Target, a gamma carbonic anhydrase family protein from Zetaproteobacteria: MALIDTKPTLHASAWLADSADVLGSVVVGADSSLWYQSVARGDIEPIVIGNRTNIQDHSTLHTSKGAPCTVGNDVTVGHRVILHGCTIGDGCLVGMGSIVMDHAVLEAGCFLAAGSLVPEGKTLRGGFLYAGSPAKERRELTPEEKAFLIKSADNYVNLAKSHQAALSND

Starting nanobody: EVQLVESGGGLVQAGGSLRLSCAASGSTFSISSGGWYRQAPGKQRVVVASIFSEDGTIYSNSVKGRFTISRDNAKNTVYLQMNSLKPEDTAVYYCWLRLSDGNAYWGQGTQVTVSS

This is the structural model for those sequences.
């Protein structure tokens, strides 16, 4: 199946920065945003990005044969992250500079610290802080951290709307 | 060997309904995500609906409000309920499922034909 010929499906309220590249089999949900110089390339397997999810600057979503990339709702994907053929559950925060490899699964509510590497096929249970290369479970999230995961996605929904308004010259 | 068993396609009159099924056979792993594409003759393949996490669903604008994607975890099956069908919905419909082992699988495709 040649997915390069597939048109992306973008919700009307999604915002893509002018420098973001989205091509092939990519679905982007409501109030989600792809920021400057981010890339979602759905040419091998599908990419699904849920609602109110932000894919920050310089981040890349790609896939391998047999390994689609699925990002849930209310996810923060920090700057310069690579999501390759993985599943990111709802409400996760993927810290800047992290790499999540084929078949890896972050269950809902994971906090992955900056610069972490999640190896191929690894499953991270939700509600915990993970860090390192390879990423290791460090501790249970505090109530403040759990609240921050929710707030982070919401902050980016509003920030994306501000950027969209400012750059449209309206 | 894991196989996806697709069913529920066929010929239907405009305004009618069909229910597509996509079941994972030969696996004890649960469904983590999945979805449906369609490809009409001479057209690009497009995403129809996707399901992820427990309640996460996304629909293309052309089917929103008419189609519903759902799953039955006990049967390891994803469904696409297609209501208020239009001739424009005529296509081959392909399912894909990602199981909890992290692997993804594709169905062979099911023809849906909507006559006016």
């Amino acid at each position: 199946m040649a997915l390069i010929d597939t048109k992306p499906t973008l919700h009307a309220s999604a915002w893509l920065a002018d420098s973001a590249d989205v091509l092939g089999s990519v679905v982007v949900g409501a109030d989600s945003s792809l920021w400057y110089q981010s890339v979602a390339r759905g040419d091998i397997e599908p990419i699904v990005i849920g609602n109110r999810t932000n894919i920050q600057d310089h981040s890349t979503l790609h896939t391998s044969k047999g390994a689609p990339c699925t990002v849930g709702n209310d996810v923060t994907v920090g700057h310069r992250v690579i999501l390759h053929g993985c599943t990111i559950g709802d409400g996760c925060l993927v810290g800047m500079g992290s790499i999540v490899m084929d078949h890896a699964v972050l269950e809902a509510g994971c906090f992955l610290a900056a610069g972490s590497l999640v190896p191929e096929g690894k499953t991270l249970r939700g509600g915990f802080l993970y860090a390192g290369s390879p990423a290791k479970e460090r501790r249970e999230l505090t109530p403040e951290e759990k609240a921050f995961l929710i707030k982070s996605a919401d902050n980016y929904v509003n920030l994306a709307k501000s950027h969209q308004a400012a750059l449209s010259n309206d | 060997e894991v196989q996806l068993v697709e069913s529920g396609g066929g010929l239907v009159q405009a305004g009618g309904s069909l229910r597509l099924s996509c079941a994972a056979s030969g696996s004890t792993f649960s469904i983590s995500s999945g979805g449906w594409y369609r490809q009409a003759p001479g057209k690009q393949r497009v995403v129809v609906a996707s399901i992820f996490s427990e309640d996460g669903t996304i629909y293309s604008n052309s089917v929103k409000g008419r189609f519903t994607i759902s799953r039955d975890n006990a049967k390891n099956t994803v469904y696409l309920q297609m209501n208020s069908l239009k001739p424009e919905d005529t296509a081959v419909y392909y399912c894909w499922l990602r199981l909890s082992d992290g692997n993804a699988y594709w169905g062979q495709g099911t023809q849906v034909t909507v006559s006016s």

The site covered target strands around Val27, Val48 and Thr70, and loops bearing Asn51, Arg52, Asn73, Asp90 and Glu107. Numbering ran sequentially along each chain, without an antibody scheme. All structures and binding changes were computed, and none was confirmed by measurement.

Variant S50R, in CDR2, behaved in the prediction as a poorer binder than the start and was dropped. Neither design could be placed reliably on the target, so no contacts explained the difference.

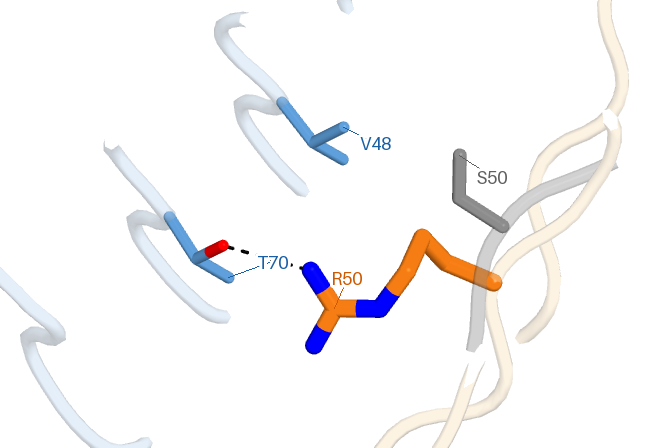
S50R, with the old side chain in gray, the new one in orange, and target Val48 and Thr70 in blue. In every panel, a dashed line is a polar contact in that particular model; a bond that most other predictions lack is treated as absent in the text.

When S53G in CDR2 and N103I in CDR3 were applied, binding was expected to weaken. The placement stayed uncertain, and neither swap could be singled out. The start remained the best design so far.

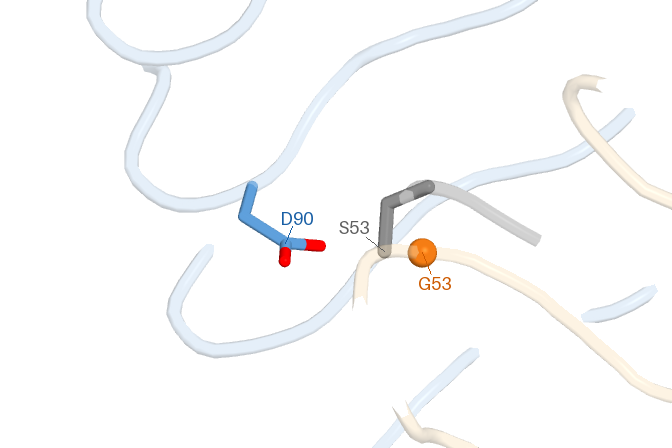
S53G, shown with target Asp90.

R98Q with N103R, both in CDR3, appeared to improve predicted binding greatly, and both were carried forward. A defined pose emerged, in which Gln98 lay against target Pro68 and Thr70 and hydrogen-bonded to Thr70 and Thr87, while Arg103 rested on target His103. A neutral amide may have suited the threonines better than a long, charged arginine, though the swaps were not tested separately.

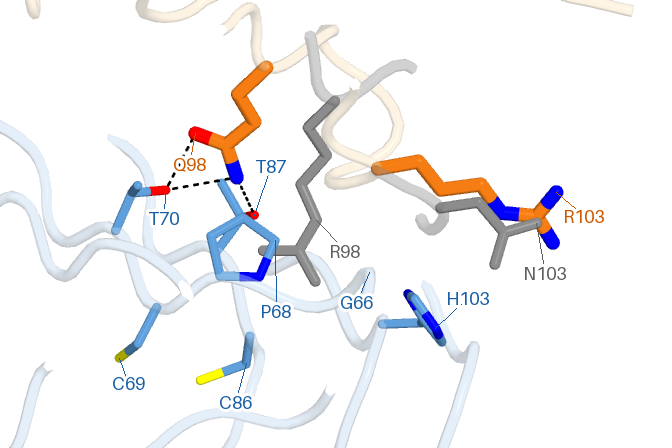
R98Q and N103R, with target Pro68, Thr70, Thr87 and His103.

Note on S33G, S50G and G102D, one in each CDR: predicted binding went down sharply, and the swaps were discarded. Ser50 had packed against target Val27, Ser33 had grazed target Thr70, and Gly102 had sat near target Pro68, Thr87 and Val105. No reliable pose remained. The new glycines may have loosened the binder, or the aspartate may have fitted poorly.

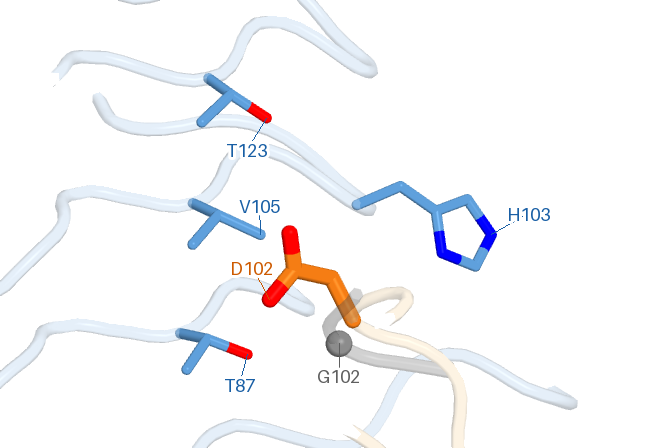
G102D laid onto the earlier pose, with target Thr87, His103, Val105 and Thr123.

The CDR2 swap F52W brought a large computed gain in complex formation and was kept. Phe52 had lain on target Val48, Gly50 and Asn51. Trp52 covered target Gly29, Val48 and Gly50 and hydrogen-bonded to Asn73. Glycines leave backbone exposed for a flat ring to rest on, and the indole NH offers a donor that phenylalanine lacks, so both features plausibly helped. Elsewhere, binder Tyr37 gained packing against target Thr6 and Ser25, and binder Ala104 made a backbone hydrogen bond with target Gly66.

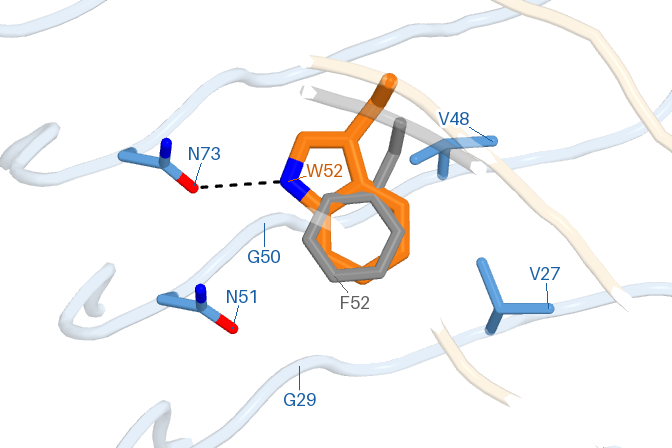
F52W, with target Gly29, Val48, Gly50 and Asn73.

The variant carrying W52F and G56S in CDR2 and D101N in CDR3 behaved as an improved binder in the model and became the best design so far. The pose shifted, and the restored Phe52 spread across target Val27, Gly29 and Val48 through Asn51. Ser56 brushed target His11, Ala30 and Asn51, where glycine had reached only Asn51. Asp101 had skimmed target His103 and Val105, whereas Asn101 bonded backbone to backbone with target Ala108.

Binder Ser32 and Ser33 gained hydrogen bonds to target Asn73, and Ser32 also to target Asp90, while binder Tyr37 and Gln44 gave up contacts near the target's N-terminus. Since Phe52 had earlier fared worse than tryptophan, the gain probably depended on G56S, D101N or both.

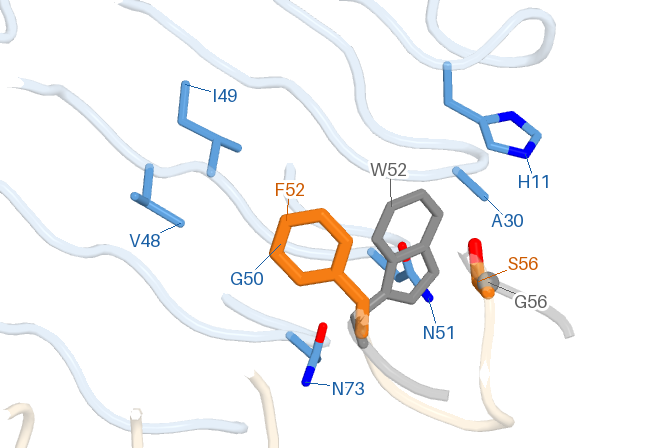
W52F and G56S, the old binder laid onto the new pose, with target His11, Ala30, Val48 and Asn51.

With S53F and T57A in CDR2 and N101I in CDR3, binding was expected to weaken greatly, and none was kept. Ser53 had hydrogen-bonded to target Asn51 and Arg52, but Phe53 only grazed target Asn73 in an altered pose. Ala57 lost a light touch on target His11, and Ile101 lost the backbone bond to target Ala108. Replacing polar side chains with hydrophobic ones probably unsettled this network, though no swap was isolated.

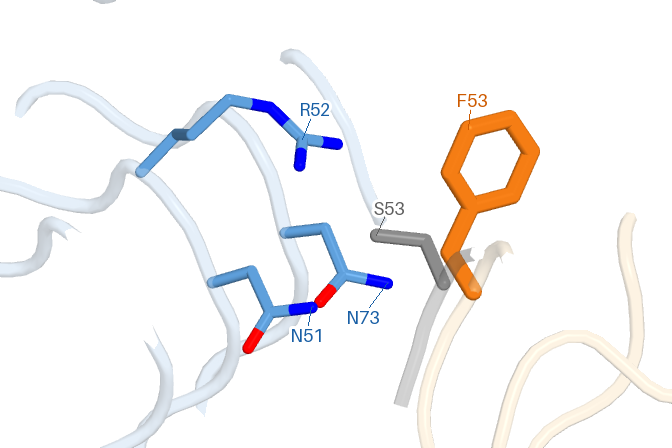
S53F, with target Asn51, Arg52 and Asn73.

F52M with G102D appeared to impair predicted binding severely and was set aside. The binder no longer had a dependable placement. Flexible methionine may have been a poor substitute for the ring lying over target Gly29 and Gly50. Aspartate also put a negative charge where Gly102 had approached target Glu107. Either could have been responsible.

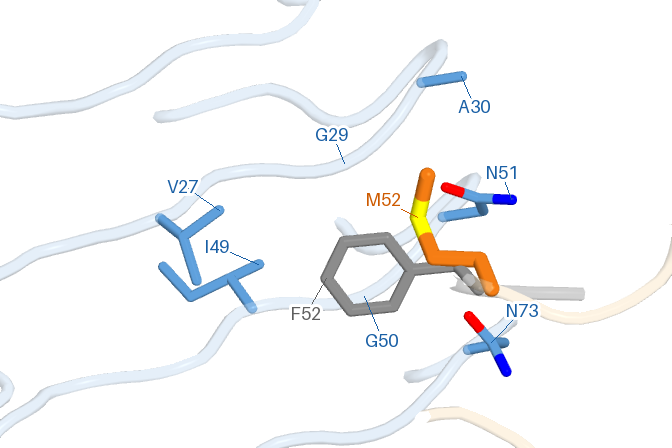
F52M laid onto the earlier pose, with target Val27, Gly29, Gly50 and Asn51.

Note on F52I alone: computed binding fell steeply, so Phe52 stayed. Isoleucine reached only target Val48 and Gly50, a fraction of the patch the ring had covered. The binder moved, and its Ser32 and Ser33 lost their hydrogen bonds, which new contacts such as binder Ser56 with target Asn51 did not offset. This suggested that the patch favored a flat aromatic face over hydrophobicity alone.

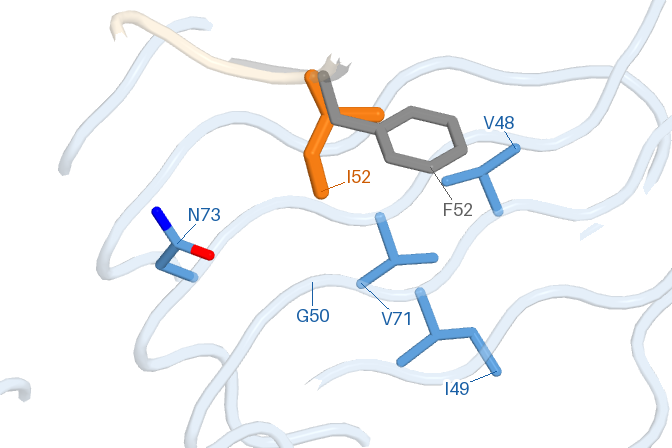
F52I, the old binder laid onto the new pose, with target Val48, Ile49 and Gly50.

For E54A in CDR2, the predicted consequence for complex formation was a large loss, and the swap was dropped. Glu54 had formed a salt bridge with target Arg52, whereas Ala54 merely brushed target Asn73. The pose changed and the CDR1 serines again lost their bonds. The charge pair probably helped hold the whole binder in register.

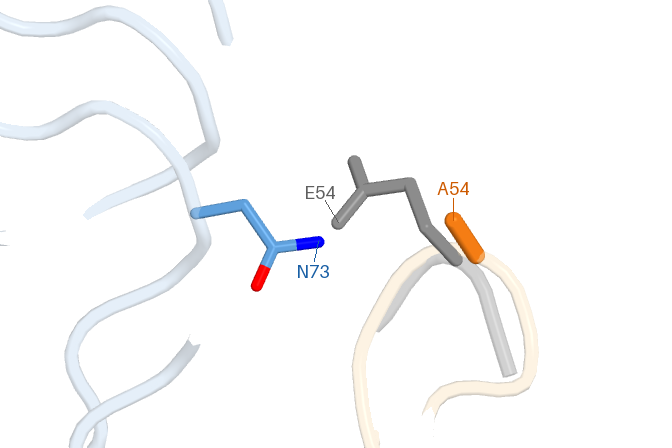
E54A, the old binder laid onto the new pose, with target Asn73.

The variant combining S50K and F52I behaved as a badly compromised binder in the prediction and was discarded. Ser50 had sat lightly against target Val27, beside the patch under Phe52. F52I alone had retained a defined pose and this pair did not, suggesting that lysine added a problem of its own.

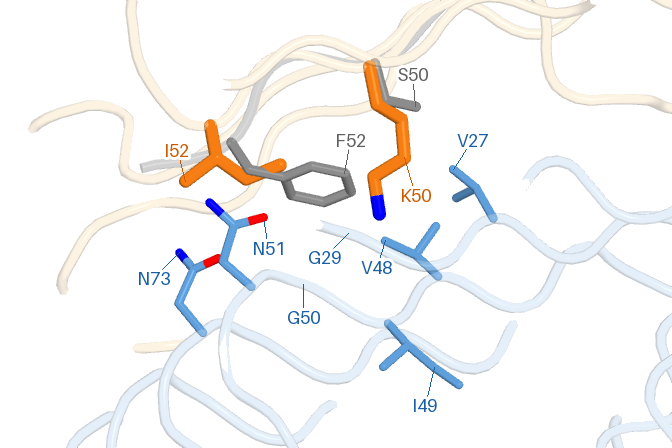
F52I and S50K laid onto the earlier pose, with target Val27, Gly29, Val48 and Gly50.

When S50K was applied with E54A, binding was expected to weaken drastically, and the best design so far stood. Alanine could not pair with target Arg52, and this time, unlike with E54A alone, no trustworthy pose was found. A long, charged side chain probably fitted badly beside the target's hydrophobic Val27, consistent with S50R.

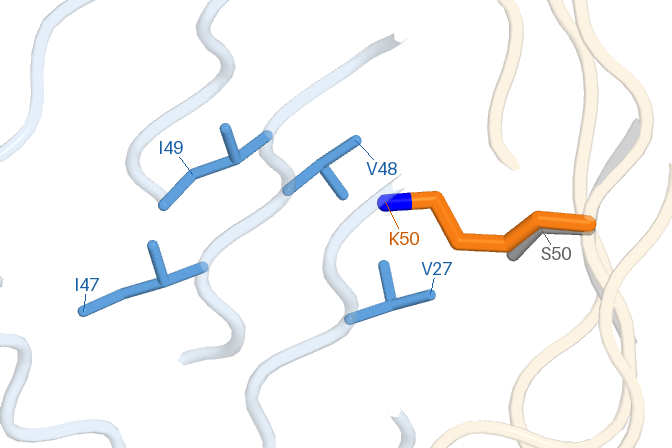
S50K laid onto the earlier pose, with target Val27, Ile47, Val48 and Ile49.

W96L with Q98M, in CDR3, appeared to leave predicted binding about the same and was not adopted. Leu96 packed against target Val48 as tryptophan had. Met98 traded glutamine's hydrogen bond to the target's Ile88 backbone for packing on target Thr70 and Gly72. Binder Ser32 and Tyr37 lost some contacts, while binder Gln44 gained a bond to the target's Gly42 backbone. These changes may have roughly cancelled.

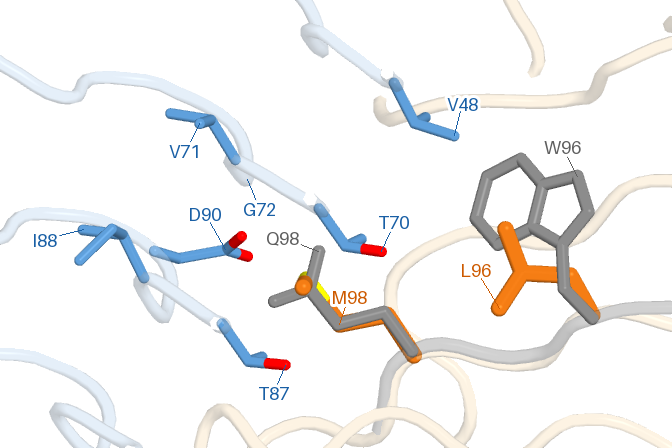
Q98M and W96L, with target Val48, Thr70, Gly72 and Ile88.

Note on S32I in CDR1 with S53G and E54G in CDR2: modelled binding dropped sharply, and all were rejected. The old side chains had made polar contacts with target Asn51, Arg52, Asn73 and Asp90. In the shifted pose, Ile32 only skimmed target Thr70 and Thr87, Gly53 grazed target Asn73, and Gly54 had no lasting partner. Removing Glu54 had already been costly alone, so the share of the other swaps was unclear.

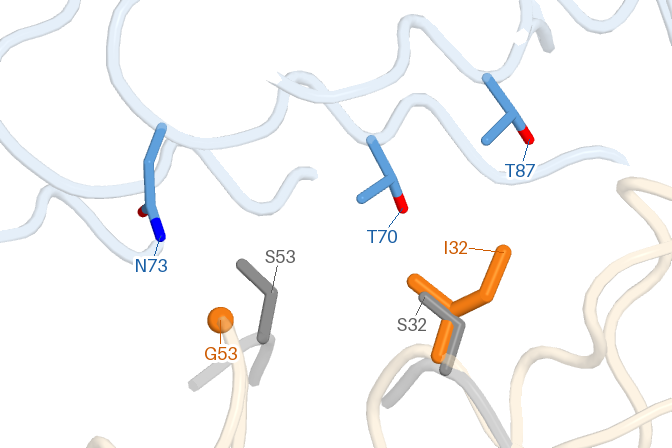
S53G and S32I, the old binder laid onto the new pose, with target Thr70, Asn73 and Thr87.

S56G with G102Y brought a large computed loss in complex formation and was not kept. Gly56 retained only a light touch on target Asn51. Tyr102 packed against target Thr87 and Val105, where glycine had made only glancing contacts, but the binder shifted and its CDR1 serines lost their hydrogen bonds. The bulky ring may have displaced it, or Ser56 may have mattered more than its contacts implied.

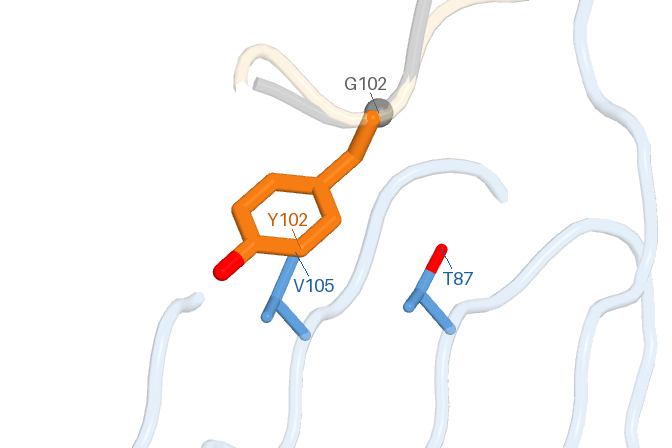
G102Y, the old binder laid onto the new pose, with target Thr87 and Val105.

The best design overall came from the sixth trial and carried G56S, R98Q, D101N and N103R. It had a confidently modelled interface and was predicted to bind far better than the start.

Final sequence: EVQLVESGGGLVQAGGSLRLSCAASGSTFSISSGGWYRQAPGKQRVVVASIFSEDSTIYSNSVKGRFTISRDNAKNTVYLQMNSLKPEDTAVYYCWLQLSNGRAYWGQGTQVTVSS

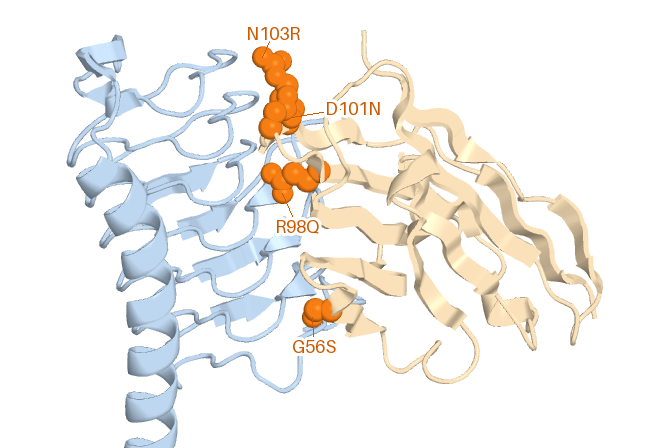
The final complex, with the target in pale blue, the binder in pale orange, and side chains that differ from the start as orange spheres.

The predictions favored an aromatic ring at binder position 52, over target Gly29, Val48 and Gly50, and an acid at 54 to pair with target Arg52. Single swaps supported both. In the favored pose, small hydroxyl side chains at 32, 33 and 53 bonded to the target's polar loops, while binder Tyr37, Val47, Ile58, Trp96 and Trp106 covered the surface around target Val27, Pro46 and Val48. Grouped swaps supported Ser56, a neutral residue at 98, Asn101 beside target Ala108, and Arg103, which ended in a salt bridge with target Glu107. Leu96 and Met98 were tolerated together.

The predictions disfavored long, positively charged side chains at binder position 50, nonaromatic ones at 52, and loss of the acid at 54. Less certainly, because these swaps always came with others, they also disfavored replacing Gly102 or the serines at 32, 33 and 53.